# Fitting a helical minibinder to a mixed basic and hydrophobic transposase surface

The site posed a problem of mixed chemistry. It offered valine, leucine and tryptophan side chains that a partner could shield from water, but set them among arginines and lysines, whose charges are costly to bury without compensation. The target was a Lactobacillales transposase annotated IS111A/IS1328/IS1533 and IS116/IS110/IS902, possibly a single domain of it, and the binder was a 94-residue minibinder. Nothing was tested at the bench, so all structures and binding outcomes here were computed predictions.

Target sequence: MTEPVNVIYTSCAGLDVHQATVVACLLHGKLTSTRPKKELKTFETTQKGLSQLAEWLTGFDCQAVAMESTGGYWQPIWHVLEDRFPLILTNPQRIKGITGHKTDKIDARWIAGLLRVDLILASFIPSESIRELRDLMRTRKHLVADRNRKKNRVQKILQTAGIKLTTCIADIFGKSGRALLDMLVNGEVLTPATVEKVVFTSLKRKVPLIVEALNFTSIFNK

Starting binder sequence: SSEEEEENFKEAIELIREFLEKLRKGAFATPEETDEGLDKLVDELKRRGIPITAELYFYLFFIDLFIWDLKKEPDESEEERQRRIEEFVDNFFN

Predicted complex (target, then binder):
Amino acid sequence: MTEPVNVIYTSCAGLDVHQATVVACLLHGKLTSTRPKKELKTFETTQKGLSQLAEWLTGFDCQAVAMESTGGYWQPIWHVLEDRFPLILTNPQRIKGITGHKTDKIDARWIAGLLRVDLILASFIPSESIRELRDLMRTRKHLVADRNRKKNRVQKILQTAGIKLTTCIADIFGKSGRALLDMLVNGEVLTPATVEKVVFTSLKRKVPLIVEALNFTSIFNK
Amino acid sequence: SSEEEEENFKEAIELIREFLEKLRKGAFATPEETDEGLDKLVDELKRRGIPITAELYFYLFFIDLFIWDLKKEPDESEEERQRRIEEFVDNFFN
Repeated sequence: MTEPVNVIYTSCAGLDVHQATVVACLLHGKLTSTRPKKELKTFETTQKGLSQLAEWLTGFDCQAVAMESTGGYWQPIWHVLEDRFPLILTNPQRIKGITGHKTDKIDARWIAGLLRVDLILASFIPSESIRELRDLMRTRKHLVADRNRKKNRVQKILQTAGIKLTTCIADIFGKSGRALLDMLVNGEVLTPATVEKVVFTSLKRKVPLIVEALNFTSIFNK
Repeated sequence: SSEEEEENFKEAIELIREFLEKLRKGAFATPEETDEGLDKLVDELKRRGIPITAELYFYLFFIDLFIWDLKKEPDESEEERQRRIEEFVDNFFN
């Protein structure tokens, strides 16, 4: 819209992931800066190379990392970084729709630029509905006495957004359901691999249905 | 304020067009001079009180990335560099 852009990170990175290498672009600078400083470096996807990536990001006080979910090459990187940085997994097709410019190639630099201004998350999810969901999920973790009231509000938000998770999972507030809701709120692109990792064995056969229920962009336009 | 927002955006686009024409005409001898030119553009937007909207942010970011790409090829011929510049300018708003 016409509102000023909201820079939310003083340091953040986008990763362009390949089979044997990852290209990392880090943007850093004051929240008021229109032109952040830019760093670009390539690392091998070996354990040593990914440790070097993690240390490089730490050296710039990196606050968040985003990468594309295409092909399973992101998974080793996810495992190394997930406990050290907030991670966002994104779909490159959604990124192309956001910019509106003629860029046929989405790379680490574009991902970092979108992440810096919170457009990766905002463009995939109606902001009002997801803000409310995020607030309710945080409040639920801290307010046990209001549990059932918060559950009903969460289910209504999901229904209004067209997310039919209850068709796949009987208790969306169980451990598996909460993990999936946290992934959704954080703007993570859900894949069969990431969903399978967080759900109980009894739900593994439903993983394709769960992924479809959470990843349809038309669901969020309702 | 909708009229003010339209005027601000129009004014910002004209400043960007002026920068792009300087780029096309070789007003910047080096990528470093081009970088300084973009800094001046951002400073002028701020001086005029023009807010950096999401669309303007990405126009400026796109220029920033192009300058970075020019720096990657310090040994390319001037003819090749000029062709890349003209393609960038010609397609910038498309």

In the starting model, binder helix 3 presented Tyr57, Phe58, Phe61, Phe62, Leu65 and Trp68 to a surface that included target Arg109, Trp110, Gly113 and Val117. Binder Asp35, Asp39 and Asp64 formed salt bridges with target Arg35. Each candidate was made from, and compared with, the best design at that point, called the parent sequence.

## Helix 3 and the binder's C-terminus

The first candidate carried p.Tyr57Ser, which tended to worsen predicted binding. The ring of binder Tyr57 had rested against target Val5 and Val117, whereas serine only grazed Val7 and Val117. The binder shifted and lost the backbone hydrogen bond between its Ile52 and target Val5, though it picked up some contacts elsewhere. A small polar side chain probably could not cover the valines as the ring had. The parent sequence was kept.

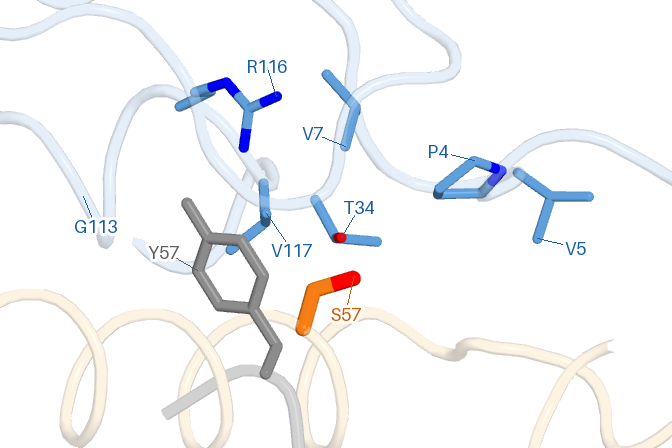
Binder p.Tyr57Ser, with the old side chain in gray, the new one in orange, and target residues including Val5, Val7 and Val117 in blue. Only one of the repeated predictions is pictured each time, with dashes for its possible hydrogen bonds; the text goes by what most predictions agree on, which may be fewer bonds.

The modelled outcome of p.Leu38Trp with p.Trp68His for engagement of the target was a loss. At binder position 38, in helix 2, tryptophan lay against target Arg35 as leucine had. Binder Trp68 had spanned target Cys25, Lys38, Leu40 and Arg109; histidine kept Lys38 and hydrogen-bonded to Arg109 but no longer reached Cys25 or Leu40. Reduced nonpolar coverage was a plausible cause, although the substitutions were not tested separately. Neither was retained.

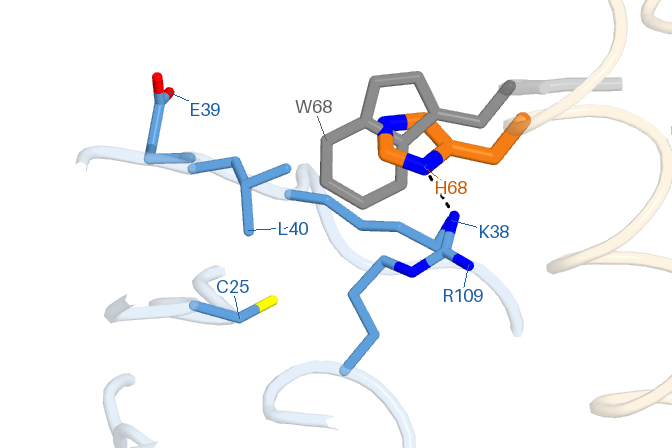
Binder p.Trp68His beside target Cys25, Lys38, Leu40 and Arg109.

By prediction, p.Asn94Ser was likely a wash. The binder's terminal asparagine had only brushed target Lys102, and serine made similarly faint contact with His101. Exchanging small polar residues at the rim apparently mattered little, and the parent sequence stood.

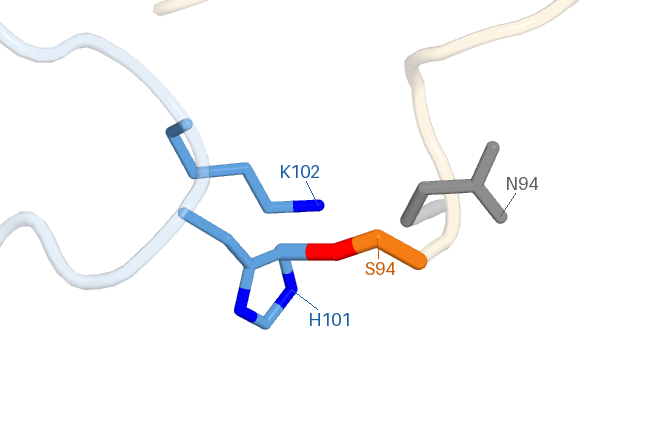
Binder p.Asn94Ser near target His101 and Lys102.

The computed effect of p.Tyr57Thr on binding was strongly negative. Threonine kept contact with target Val117 but gave up Val5, and the binder's loop residues Pro51 and Thr53 lost their contacts with target Pro4 and Thr2. Together with the serine result, this suggested that a hydroxyl on a short side chain could not replace tyrosine's reach. The contacts did not show why threonine's penalty was so large. Tyr57 stayed.

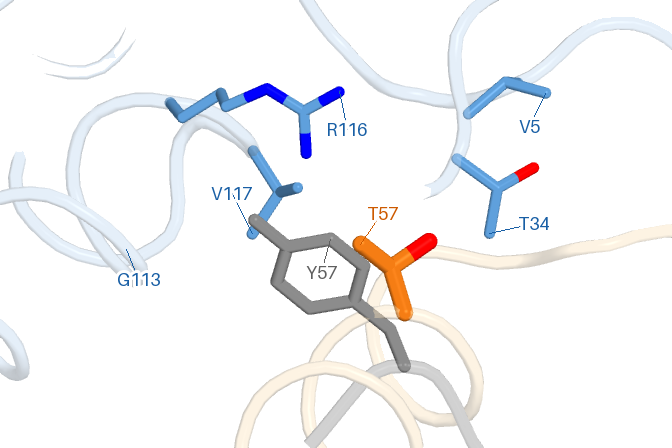
Binder p.Tyr57Thr among target Val5, Thr34, Gly113 and Val117.

Next came p.Tyr59Leu, which tended to leave predicted binding alone. Binder Tyr59, in helix 3, had no consistent partner on the target, and leucine scarcely reached target Lys102. Contacts elsewhere with target Pro4 and Val117 disappeared without an evident cost. The substitution was not carried forward.

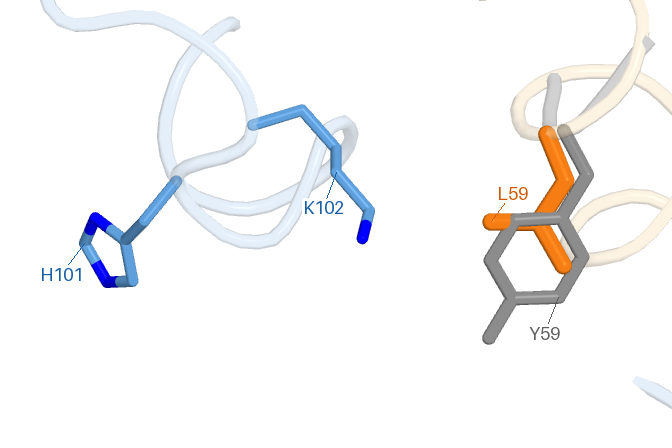
Binder p.Tyr59Leu near target His101 and Lys102.

## Around target Arg35, Arg109 and the N-terminal segment

The predicted outcome of p.Asp69Trp with p.Asn94Glu was a large loss of engagement. Binder Asp69, in helix 3, had formed a salt bridge with target Arg109, while binder Asn94 lay at the rim. The new complex could not be placed reliably, so its contacts were unknown. Replacing a charge partner with a bulky ring may have been responsible, but the terminal glutamate could not be excluded. Both were dropped.

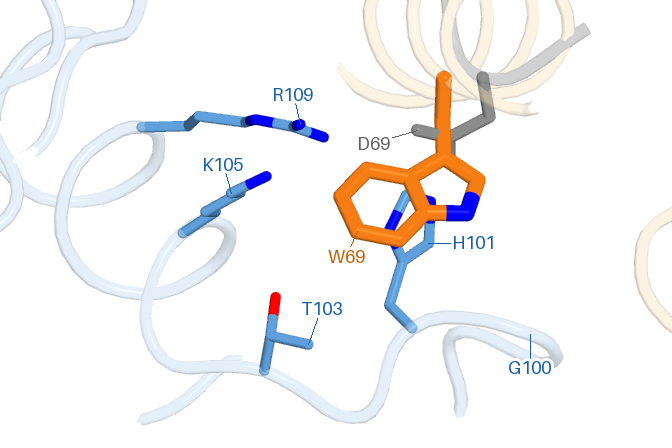
Binder p.Asp69Trp with target His101, Thr103, Lys105 and Arg109.

The pair p.Asp35Glu and p.Trp68Glu was likely a severe setback for modelled binding. Binder Asp35, in helix 2, had held target Arg35 through a salt bridge and a backbone hydrogen bond; the longer glutamate hardly met it, despite having the same charge. Binder Glu68 gave up tryptophan's broad contact with the target strands and only skimmed Arg109. Either loss could have contributed, and nearby opposite charges had not ensured a salt bridge. The parent sequence was unchanged.

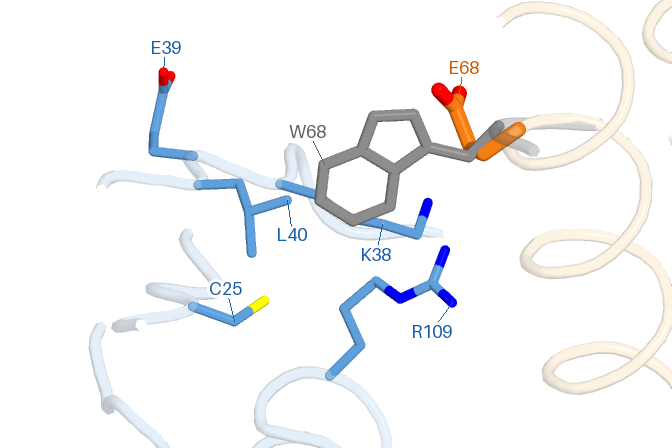
Binder p.Trp68Glu beside target Cys25, Lys38, Leu40 and Arg109.

The expected effect of p.Ala54Tyr with p.Asp69Tyr on binding was strongly negative. Binder Ala54, early in helix 3, had made only glancing contacts. Tyrosine there spread over the target's N-terminal segment, Val117 and Leu119, with hydrogen bonds to the target backbone. Binder Tyr69, however, exchanged the salt bridge to target Arg109 for contact with Ile106. Both candidates lacking Asp69 had fared far worse, which implicated that bridge without isolating it. The pair was discarded.

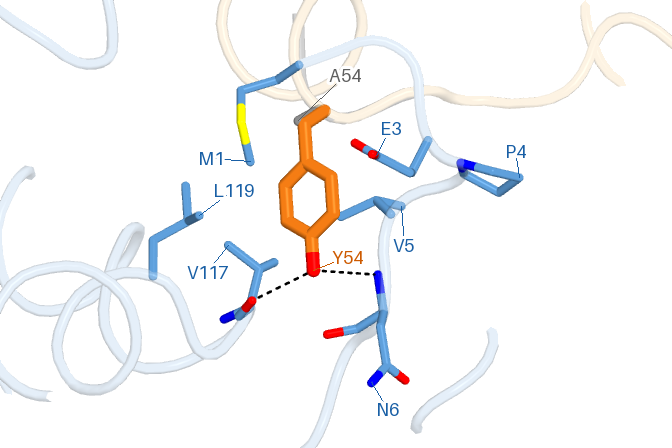
Binder p.Ala54Tyr among target Met1, Glu3, Val5, Asn6, Val117 and Leu119.

## The target's Trp110 helix and neighbouring loop

Another candidate carried p.Phe61Tyr, which tended to improve predicted binding. Binder Phe61, midway along helix 3, had touched target Leu27, Arg109, Trp110 and Gly113. Tyrosine let go of Leu27, kept the others and added a hydrogen bond to the Arg109 backbone. Nearby, binder Phe58 gained target Thr99 and lost Gly113 and Val117. A ring able to satisfy a polar backbone group probably suited this spot better than a purely nonpolar one. This candidate became the parent sequence.

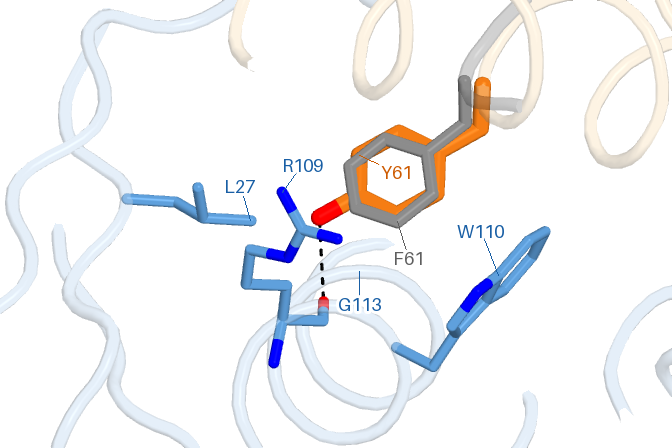
Binder p.Phe61Tyr with target Leu27, Arg109, Trp110 and Gly113.

For p.Phe93Asn, the computed outcome was a loss of engagement. Binder Phe93, in the C-terminal loop, had made only marginal contact with target Lys102, and asparagine found no lasting partner. Farther away, some contacts appeared, while binder Tyr57 lost a hydrogen bond that it had made to the target Gly113 backbone in the parent sequence. Local contacts did not explain the result; phenylalanine may have supported the binder's own fold. Phe93 was kept.

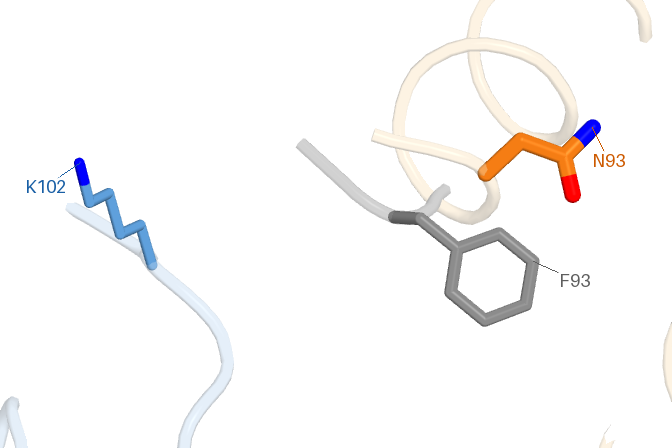
Binder p.Phe93Asn near target Lys102.

In the predictions, p.Phe62Ala was likely an improvement. Binder Phe62, in helix 3, had leaned on target Trp110, and alanine preserved that contact, while binder Tyr59 gained contact with target His101. A methyl group apparently sufficed opposite the large indole, and removing the phenyl ring may have eased crowding. Ala62 joined Tyr61 in the parent sequence.

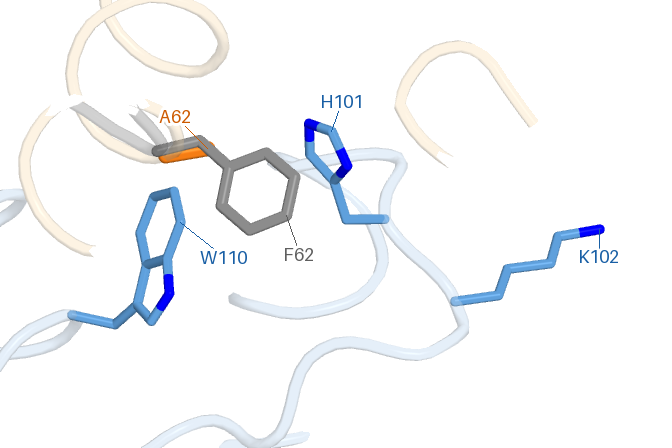
Binder p.Phe62Ala beside target His101, Lys102 and Trp110.

The modelled effect of p.Phe58Ile with p.Tyr61Trp on binding was positive. At binder position 58, isoleucine kept target Thr99 and Trp110, released Ile98, Leu114 and Leu119, and reached Lys102. Binder Trp61 preserved the hydrogen bond to the target Arg109 backbone and the contacts with Trp110 and Gly113, while extending to Leu27, Pro36 and Lys38. Binder Tyr59 moved from target His101 to Lys102. The indole offered both a hydrogen-bond donor and a wider surface, and a smaller neighbour one turn away may have made room for it, but the gain could be assigned only to the pair. Both entered the parent sequence.

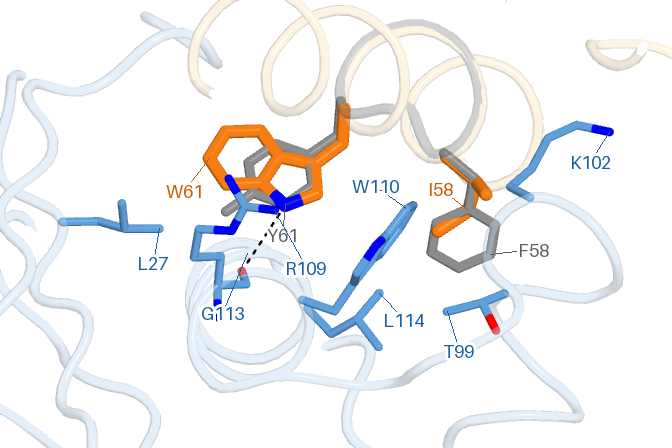
Binder p.Phe58Ile and p.Tyr61Trp among target Leu27, Thr99, Lys102, Arg109 and Trp110.

## The flanks of the central patch

A further candidate carried p.Ala54Val, which tended to leave computed binding where it was. In this parent sequence, binder Ala54 already touched target Met1 and Leu119. Valine added target Val5 and a backbone hydrogen bond with Glu3, but binder Glu5 lost its hydrogen bond to target Thr2. Gains and losses may have cancelled, and alanine was retained.

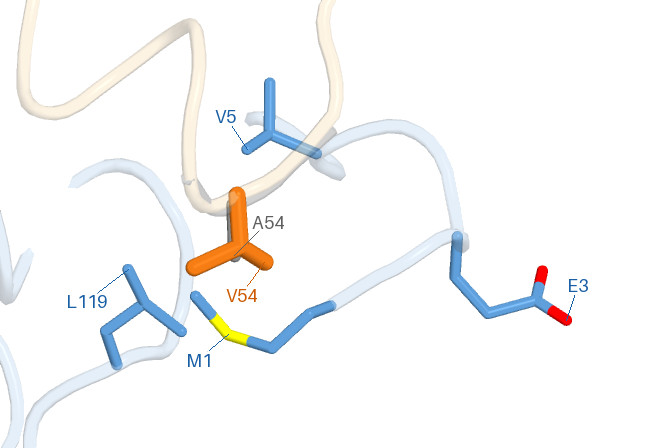
Binder p.Ala54Val with target Met1, Glu3, Val5 and Leu119.

The predicted outcome of p.Asp39Ser with p.Leu65Phe for engagement was a loss. Serine at binder position 39, in helix 2, replaced the salt bridge to target Arg35 with a hydrogen bond. Binder Phe65 kept leucine's contacts with target Arg109 and Trp110 and added Asp107, while the hydrogen bond to target Thr2 again disappeared. Weaker charge pairing was a reasonable explanation, though the larger ring could also have contributed. Neither substitution was kept.

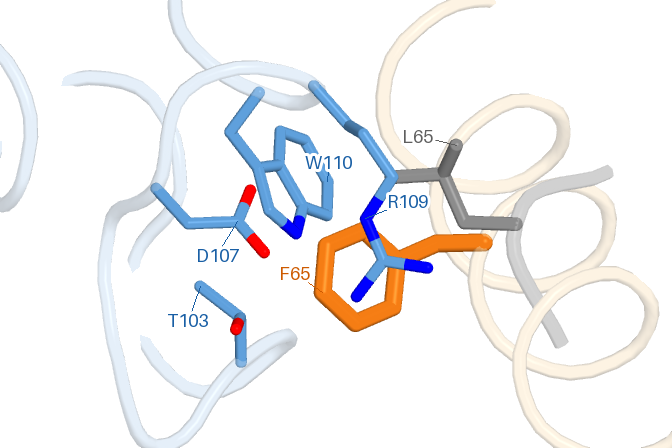
Binder p.Leu65Phe beside target Thr103, Asp107, Arg109 and Trp110.

Together, p.Ala62Val and p.Phe92Tyr were likely a wash for expected binding. Binder Val62 stayed against target Trp110 and also met Lys102, while binder Ile58 lost target Thr99. In helix 4, binder Tyr92 kept phenylalanine's backbone hydrogen bond to target Lys102, an interaction that had not required a hydroxyl. These modest changes seemed tolerated in combination, and the parent sequence stood.

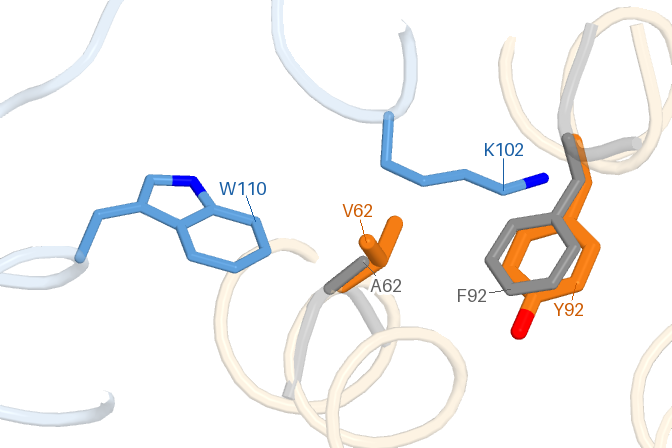
Binder p.Ala62Val and p.Phe92Tyr near target Lys102 and Trp110.

## The interface as a whole

The best design differed from the start by p.Phe58Ile, p.Phe61Trp (reached through tyrosine) and p.Phe62Ala. Its predicted binding was far better than that of the starting design, and its interface was modelled with confidence.

Final binder sequence: SSEEEEENFKEAIELIREFLEKLRKGAFATPEETDEGLDKLVDELKRRGIPITAELYIYLWAIDLFIWDLKKEPDESEEERQRRIEEFVDNFFN

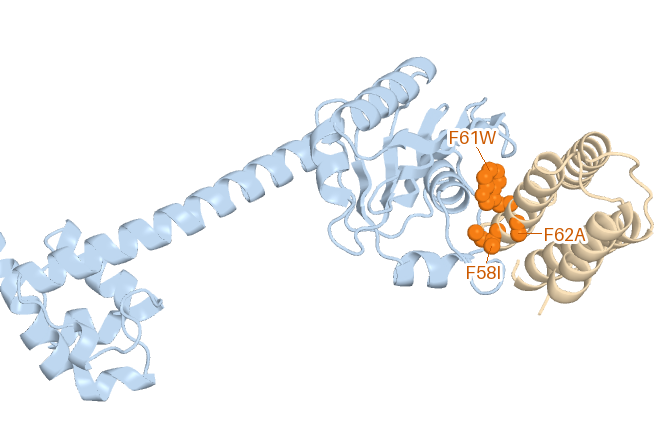
The whole final complex, with the target in pale blue, the binder in pale orange and the side chains that differ from the start as orange spheres.

The predictions favored an interface carried by binder helix 3, with bulk placed selectively. Position 61 did best with an aromatic side chain that could hydrogen-bond to the target Arg109 backbone, especially tryptophan paired with isoleucine at 58. Position 62 favored a small nonpolar residue over phenylalanine opposite target Trp110. Binder Tyr57 was preferred for covering target Val5 and Val117, and binder Trp68 for covering the target strands, although Trp68 was replaced only alongside other substitutions.

Around that core, the predictions favored keeping binder Asp35 and Asp39 against target Arg35, and binder Asp69 against target Arg109, again on evidence from paired substitutions. They argued against short polar residues at binder position 57, against giving up those salt bridges, and against replacing binder Phe93 with asparagine, peripheral as it looked. Extra contacts at the edges brought no predicted gain by themselves.